# Reading a minibinder's interface with acylphosphatase, swap by swap

The starting design was a helical minibinder of 71 residues, modelled against an acylphosphatase from Carnobacteriaceae. All structures and binding effects described here came from computation, not from measurement.

Target sequence: MGSLFKDFFDQGKNRDSSGEVIYTNDPLGSSGKQKMRAEISGRVQGVGFRFSTKQSADELGVKGIVRNEPDGTVYVEGVGEQDQLNRFIEALRKGPSPAAEVEKVVVTYDQNIEEKSNFSQAN

Starting binder sequence: MSLEEKIEEVVKEVKEEVEELKRLGVKIPFDGSFEELRRFAGPDASDEEFILVLEDMIIMLKYKREQEENQ

Computed backbone of the complex, before any changes:
């Protein structure tokens, strides 16, 4: 169901321009579930970013949240296997919404992030 | 405005954008019915999350329509 919506909105658009990804720290080892938060800057609010981010997370099996911040950035939490998170971060960098123009994605691995049962949008 | 009133507003707007895309000849793989949209947002989504999902979907539908009108 979710892929049906994502495919529809992505049809006819093929854009590989990319923002910069900055990691503030390293993940703990390569074993098990990883927890990260990200701050995304650029033209990322009012462009369907949260909706598209949820679709990407659901498709990849990443759990967490996405919300708009008062300073114009988008905040994301993601929990999943390292490979899933790497694919999710790449989706964020490219801009999961066709109208988004991502400039920078700052990623911090943070073990204090609460694992959620799904991926949800918030304000 | 109440959550119920806001939900009615955003559902109506989704349907309007879907119908406009259909009028432009765009193939739409979903019908925009309340039940379909509610299921899409997730069985456990709050009314507030449902509204946010639909608001962003409206943005995406309008972007799609704009691209079609410029082609």
């Amino acid at each position: 169901m979710g892929s049906l919506f994502k495919d529809f909105f992505d049809q006819g658009k093929n854009r590989d321009s990319s923002g910069e990804v900055i990691y503030t720290n390293d993940p703990l080892g390569s074993s098990g579930k990883q927890k990260m938060r990200a701050e995304i800057s650029g033209r990322v609010q009012g462009v369907g970013f949260r909706f598209s981010t949820k679709q990407s997370a659901d498709e990849l099996g990443v759990k967490g949240i996405v919300r708009n911040e008062p300073d114009g950035t988008v905040y994301v939490e993601g929990v999943g296997e390292q490979d899933q998170l790497n694919r999710f971060i790449e989706a964020l960098r490219k801009g999961p919404s066709p109208a988004a123009e991502v400039e920078k994605v700052v990623v911090t691995y943070d073990q204090n992030i609460e694992e959620k049962s799904n991926f949800s949008q918030a304000n | 405005m109440s959550l119920e009133e806001k939900i009615e507003e955003v559902v109506k707007e989704v349907k309007e954008e879907v119908e406009e895309l259909k009028r432009l000849g765009v193939k739409i793989p979903f019908d925009g019915s309340f039940e379909e949209l509610r299921r899409f947002a997730g069985p456990d989504a709050s009314d507030e999350e449902f509204i946010l999902v639909l608001e962003d979907m409206i943005i995406m539908l309008k972007y799609k329509r704009e691209q079609e009108e410029n082609q």

The binder's third helix supplied most of the interface. Near its beginning, E49, L52 and V53 met the target's terminal strand, S120 to N123. In the middle, D56 formed a salt bridge with target R50, and farther along, I59, M60 and Y63 lay against the target loops around V47 and P98. A binder loop running from V26 to F30 covered part of an aromatic patch made of target F5, F8 and F9.

A script chose the swaps, making each design from the best one so far, called the current lead.

## The central helix and the loops around it

The first design combined P29->F, D56->M and M60->V. Binder P29 had rested on target F8, D56 had engaged target G48, R50 and F51, and M60 had touched target F9, G48 and P98. Predicted affinity fell. The binder could not be placed reliably, so its new contacts were unknown. Losing the aspartate's polar bonds was one possible cause, but any of the swaps could have contributed.

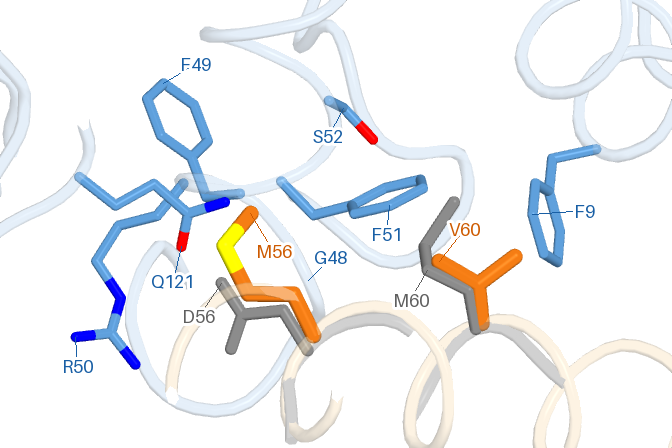
M60->V and D56->M laid onto the earlier pose near target F9, R50 and F51, with old side chains gray, new ones orange and target residues blue. Only one of the repeated predictions is pictured each time, with dashes for its possible hydrogen bonds; the description keeps to bonds found in a majority of the models.

Next came K27->D, F40->K and E49->D. K27 had grazed target F8, F40 had leaned against target F5, F51 and Q55, and E49 had met target S120 and the backbone of Q121. This design came out behind in the prediction, again with no dependable binding position. A charged lysine may have suited the aromatic surroundings poorly, though it was never tried alone.

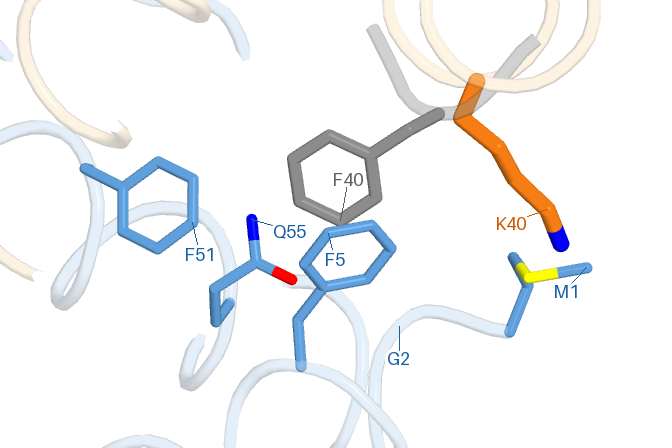
F40->K laid onto the earlier pose, beside target F5, F51 and Q55.

F30->L replaced a binder ring that had touched target F5 and F8. Predicted binding was essentially unchanged, and the starting design remained the current lead. Leucine kept the contact with F5 but not F8, suggesting that it offered enough hydrophobic bulk to stand in for the ring here.

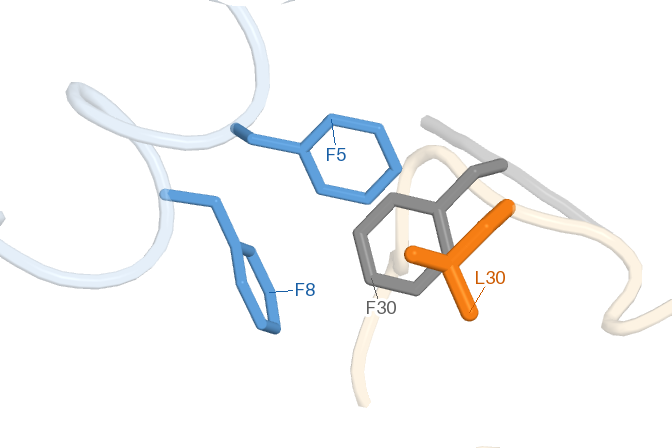
F30->L next to target F5 and F8.

Another design brought together L21->V, P29->R and Y63->Q. L21 had only brushed target F8, P29 had sat against it, and Y63 had covered target P98 and A99. The result was a predicted loss, with the binder's placement left uncertain. Polar side chains at both nonpolar patches may have been responsible, but their effects could not be separated.

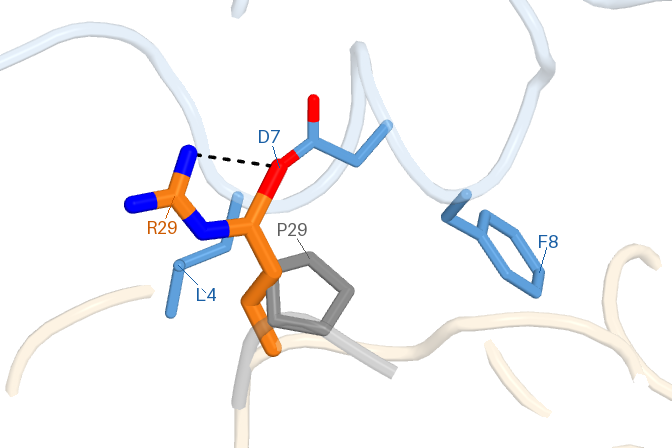
P29->R with target L4, D7 and F8.

F30->V, D44->E and V53->S were then made together. F30 had contacted target F5 and F8, D44 had lacked a consistent partner, and V53 had lain against target F51 and Q121. Predicted affinity rose sharply, and this became the current lead. V30 touched only target F5, the longer E44 reached target N118, and S53 hydrogen-bonded to target Q121 while staying against F51. New hydrogen bonds also joined the backbone of binder F40 to target Q55, and binder D56 to the backbone of target R50. Better polar pairing was a plausible explanation, although no single swap could take the credit.

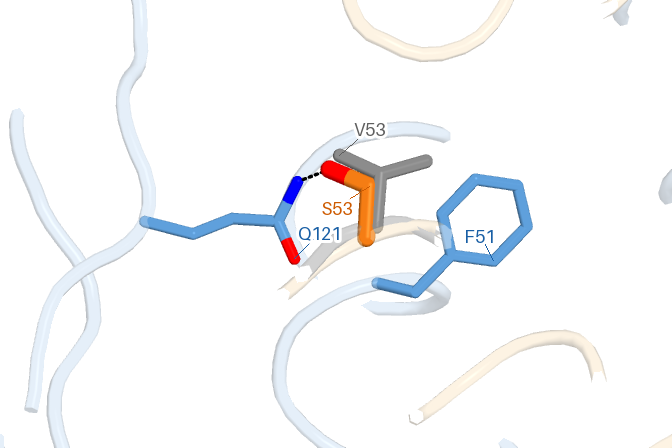
V53->S beside target F51 and Q121.

On this new lead, K27->P changed a loop residue that only skimmed target F8. The prediction held level, and the swap was not kept. Proline stayed just as peripheral, which probably explained the lack of effect.

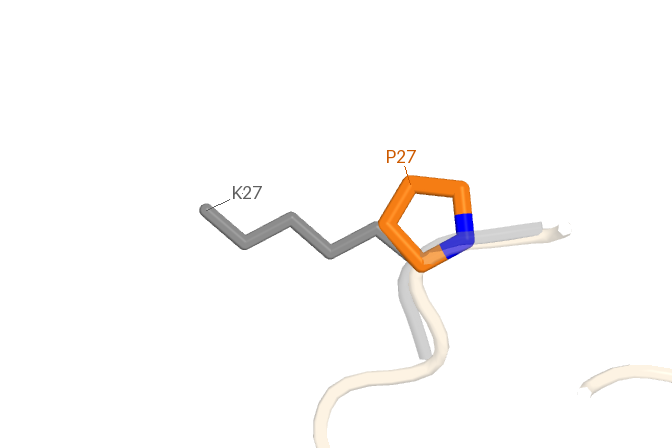
K27->P, with no target residue near enough to be drawn.

S53->H put a ring in place of the serine that touched target F51 and bonded to target Q121. The design came out about even with the current lead, so serine stayed. Histidine preserved both interactions, though binder F40 lost its backbone bond to target Q55. The position seemed able to accept a larger residue that could still hydrogen-bond.

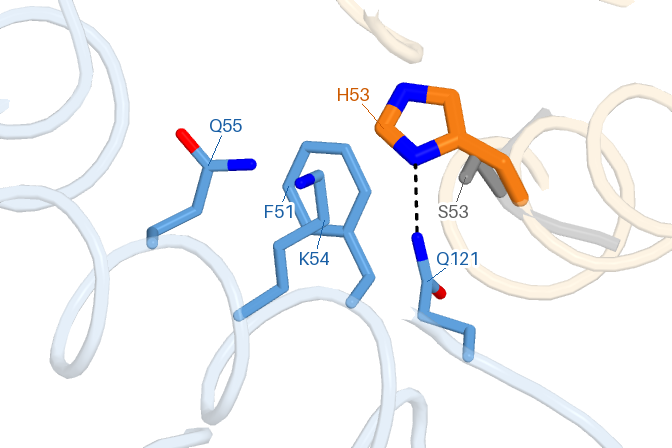
S53->H among target F51, K54, Q55 and Q121.

## The target's aromatic patch

V30->F restored the original residue where valine had touched only target F5. It brought a large predicted gain and became the current lead. The ring spanned target L4, F5 and F8, while binder F40 reached target L4, and binder M60 and L61 met target F5. Fuller coverage of this hydrophobic patch apparently outweighed the loss of the salt bridge from D56 to target R50. In hindsight, valine had probably been a handicap, offset by one or both of the swaps that arrived with it.

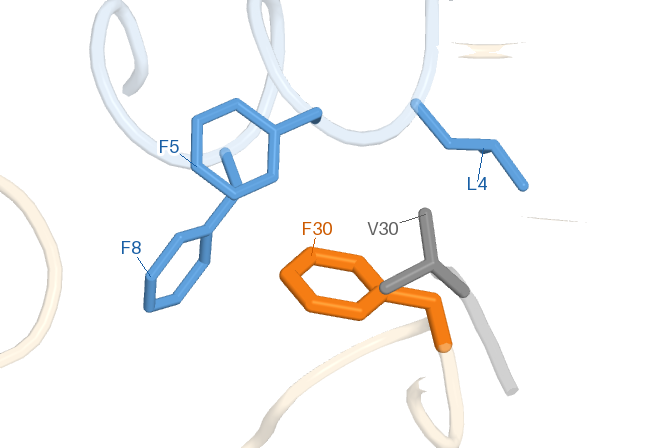
V30->F with target L4, F5 and F8.

Next door, P29->D replaced the proline resting on target F8. This design was predicted to bind much more weakly. Aspartate touched target L4 instead, and binder F30 also came away from target F8. Proline offers a nonpolar ring and restricts the backbone, so removing it may have unsettled the loop's fit against the patch.

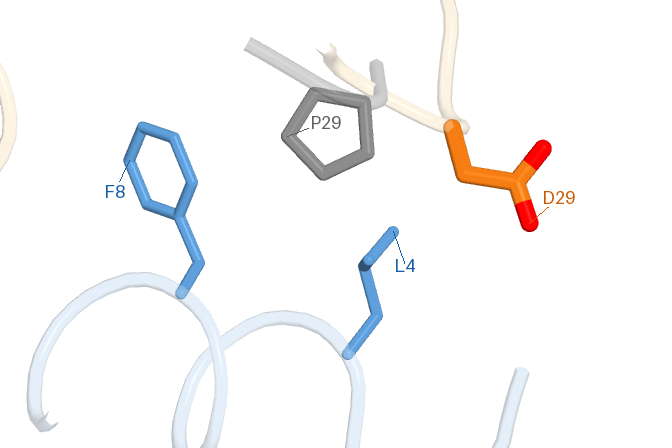
P29->D near target L4 and F8.

P29->S put a small, uncharged residue at that same contact with target F8. Again, predicted affinity fell steeply. Serine scarcely reached target L4, and binder I28 lost its contact with target F8. Charge alone was therefore unlikely to explain the aspartate result, and both designs pointed to a need for proline's shape or rigidity.

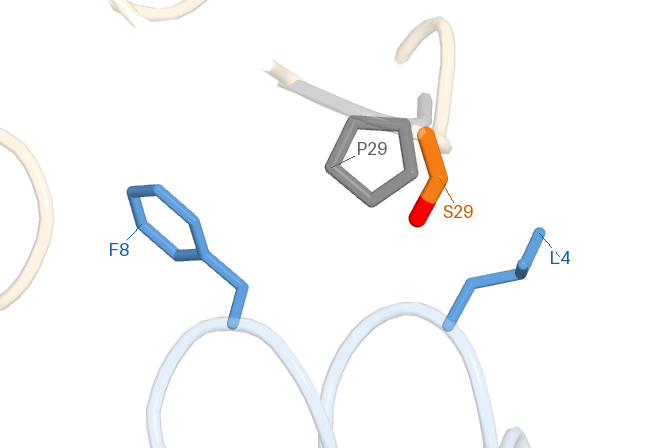
P29->S near target L4 and F8.

In the third helix, M57->V shortened a side chain lying against target F5 and F51. The design came out far behind in the prediction. Valine still touched both rings, but binder M60 and L61 lost target F5, and binder F40 lost target L4. Methionine's length and flexibility may have supported the surrounding hydrophobic cluster in a way that a short, branched residue could not.

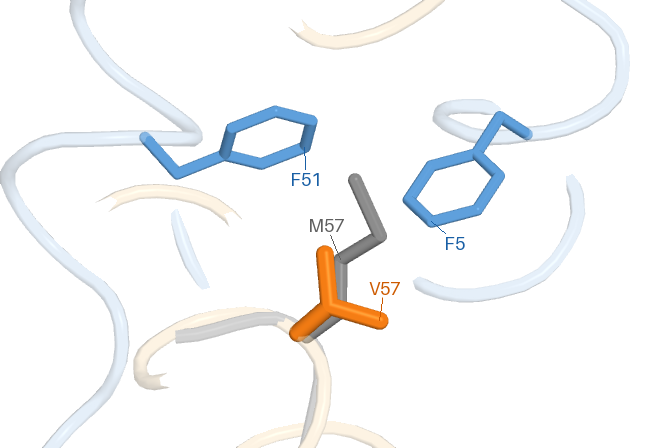
M57->V alongside target F5 and F51.

## Along the target's terminal strand

L52->N exchanged the leucine lying along target Q121, A122 and N123 for a polar residue of similar size. A large predicted loss followed. Asparagine hydrogen-bonded to the backbone of target N123 but no longer touched Q121 or A122. A polar group must give up bonds to water to enter an interface, so the new bond probably did little to repay the lost packing.

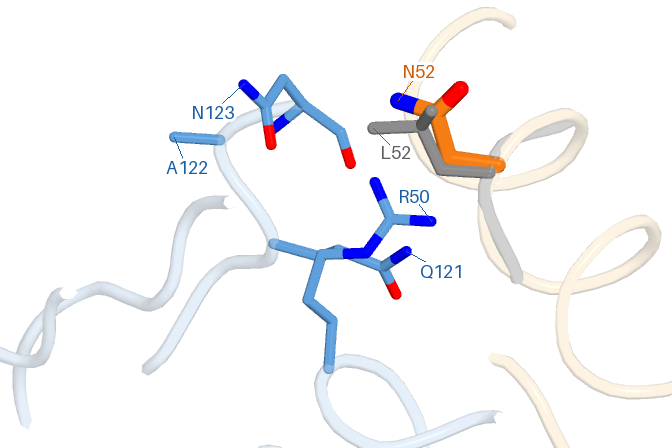
L52->N with target R50, Q121, A122 and N123.

S53->I placed a branched hydrocarbon where serine had met target F51 and bonded to target Q121. Predicted affinity dropped markedly. Isoleucine touched target F51, K54 and Q121, but the hydrogen bond was gone, as was the backbone bond from binder F40 to target Q55. Histidine had also lost the Q55 bond without evident cost, making the missing Q121 bond, or isoleucine's branched shape, the likelier cause.

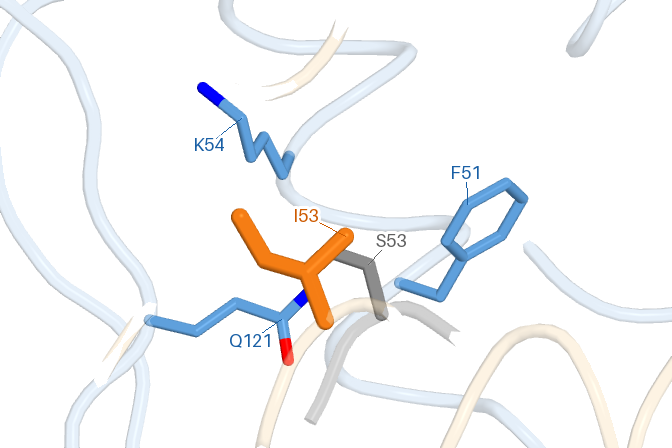
S53->I beside target F51, K54 and Q121.

## The target loops around V47 and P98

I59->K introduced a charge where isoleucine had covered target G46 and V47. The design was predicted to bind more weakly. Lysine retained G46 but lost V47, consistent with this small nonpolar surface preferring a hydrophobic partner.

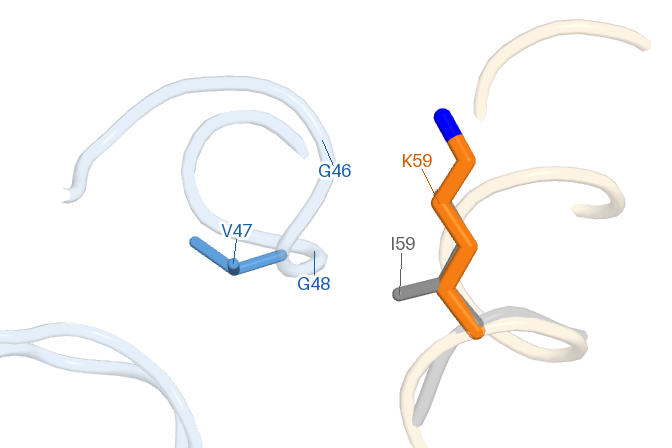
I59->K by target G46, V47 and G48.

The next design combined P29->Y, P43->Y and I59->Q. P29 had contacted target F8, P43 had made no lasting contact, and I59 had met target G46 and V47. It finished far behind the current lead in the prediction. Y29 touched target L4 in place of F8, Y43 found no regular partner, and Q59 lost target V47. The changes at 29 and 59 echoed earlier single swaps, so both may have contributed.

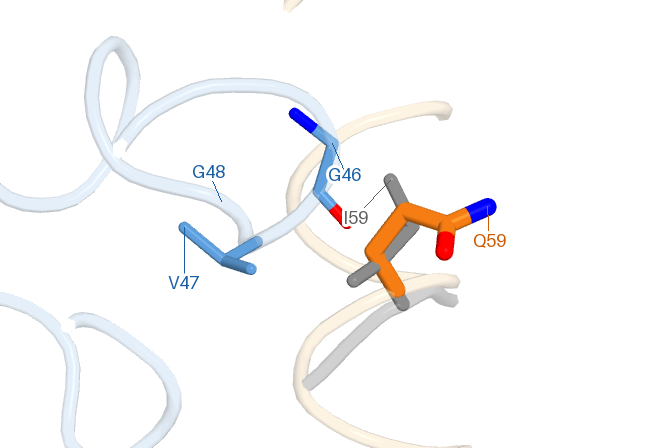
I59->Q by target G46, V47 and G48.

Y63->R replaced the ring that lay over target P98 and A99. The predicted loss was large. Arginine kept A99, lost P98 and sat close to target R43, another positive charge. Aromatic rings pack well against proline, so the swap probably traded a favorable contact for repulsion.

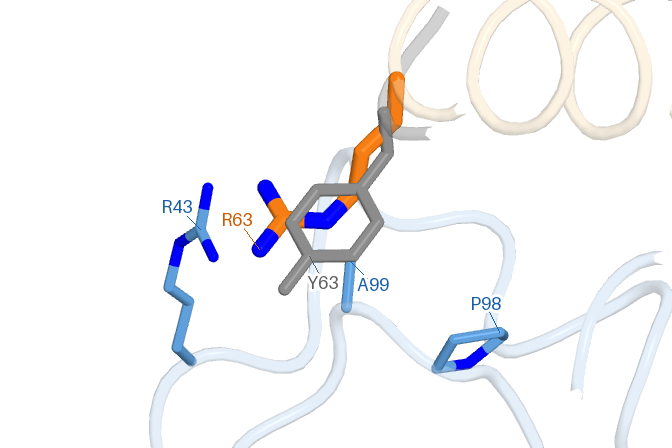
Y63->R with target R43, P98 and A99.

M60->I changed the shape of a hydrophobic residue nestled among target F5, F9, G48 and S97. This design came out ahead in the prediction and became the current lead. Isoleucine gave up target F5 and picked up P98, keeping the other contacts. Elsewhere, binder F30 reached target F9, and binder L52 and D56 settled against target R50, although some contacts disappeared, including that of binder S53 with target F51. The more compact, less flexible side chain may have seated the helix better.

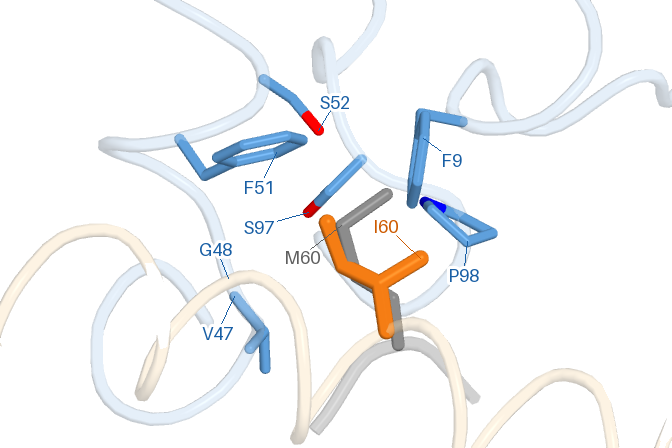
M60->I surrounded by target F9, G48, F51, S97 and P98.

## The ends of the binder's third helix

V26->A, E49->S and Y63->T were applied together to that lead. V26 had lightly brushed target F8, E49 had lain along target S120 and Q121 with a bond to the latter's backbone, and Y63 had covered target P98 and A99. Predicted affinity fell a long way. A26 had no consistent contact, S49 kept only the backbone bond, and T63 just grazed target A99. Binder L52 also lost much of its packing. All the replacements were smaller, so reduced surface contact was a likely shared cause.

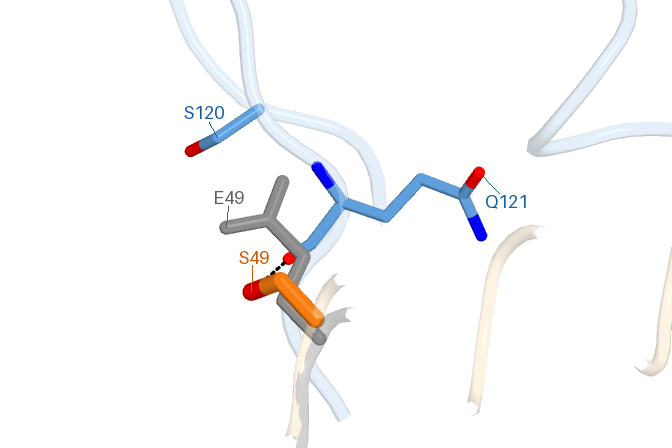
E49->S next to target S120 and Q121.

L52->Q put an amide where leucine had touched target R50, Q121, A122 and N123. The design was predicted to bind far more weakly. Glutamine hydrogen-bonded to target R50 but left the strand, and binder E49 lost its hold on target S120 and Q121. As with asparagine, a new hydrogen bond seemed a poor substitute for leucine's broad contact.

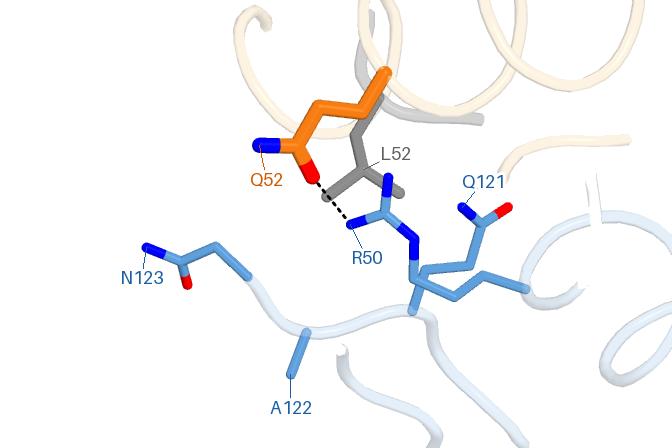
L52->Q with target R50, Q121, A122 and N123.

## The interface as a whole

The best design overall was the one produced by M60->I. It carried D44->E, V53->S and M60->I, with the original F30 back in place. It was predicted to bind much more tightly than the starting design, and its interface was modelled with confidence.

Final binder sequence: MSLEEKIEEVVKEVKEEVEELKRLGVKIPFDGSFEELRRFAGPEASDEEFILSLEDMIIILKYKREQEENQ

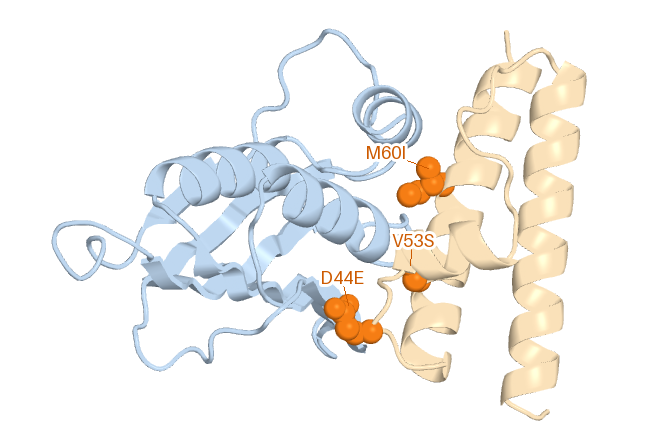
The final complex, with the target pale blue, the binder pale orange and side chains that differ from the start as orange spheres.

The predictions favored close hydrophobic coverage of target L4, F5, F8 and F9. On the binder, that meant proline at 29, a bulky nonpolar residue at 30 and methionine rather than valine at 57. Against the target loops, they favored isoleucine at 59 and 60, and a tyrosine ring at 63 over target P98.

Along the target's terminal strand, the preferred pairing was leucine at binder position 52 and a hydrogen-bonding residue at 53, where serine and histidine both reached target Q121. Binder E44, bonded to target N118 in the final model, was never tested alone. Neither were F40, E49 and D56, so the case for keeping them rested on their contacts and on combined swaps. The salt bridge from D56 to target R50 was a poor guide by itself, since it vanished in one large predicted gain and returned in several large predicted losses.

The changes to avoid, according to these predictions, were replacing the binder's P29, shrinking 30 or 57 to valine, making 52 or 59 polar, putting isoleucine at 53, and bringing a positive charge at 63 close to target R43.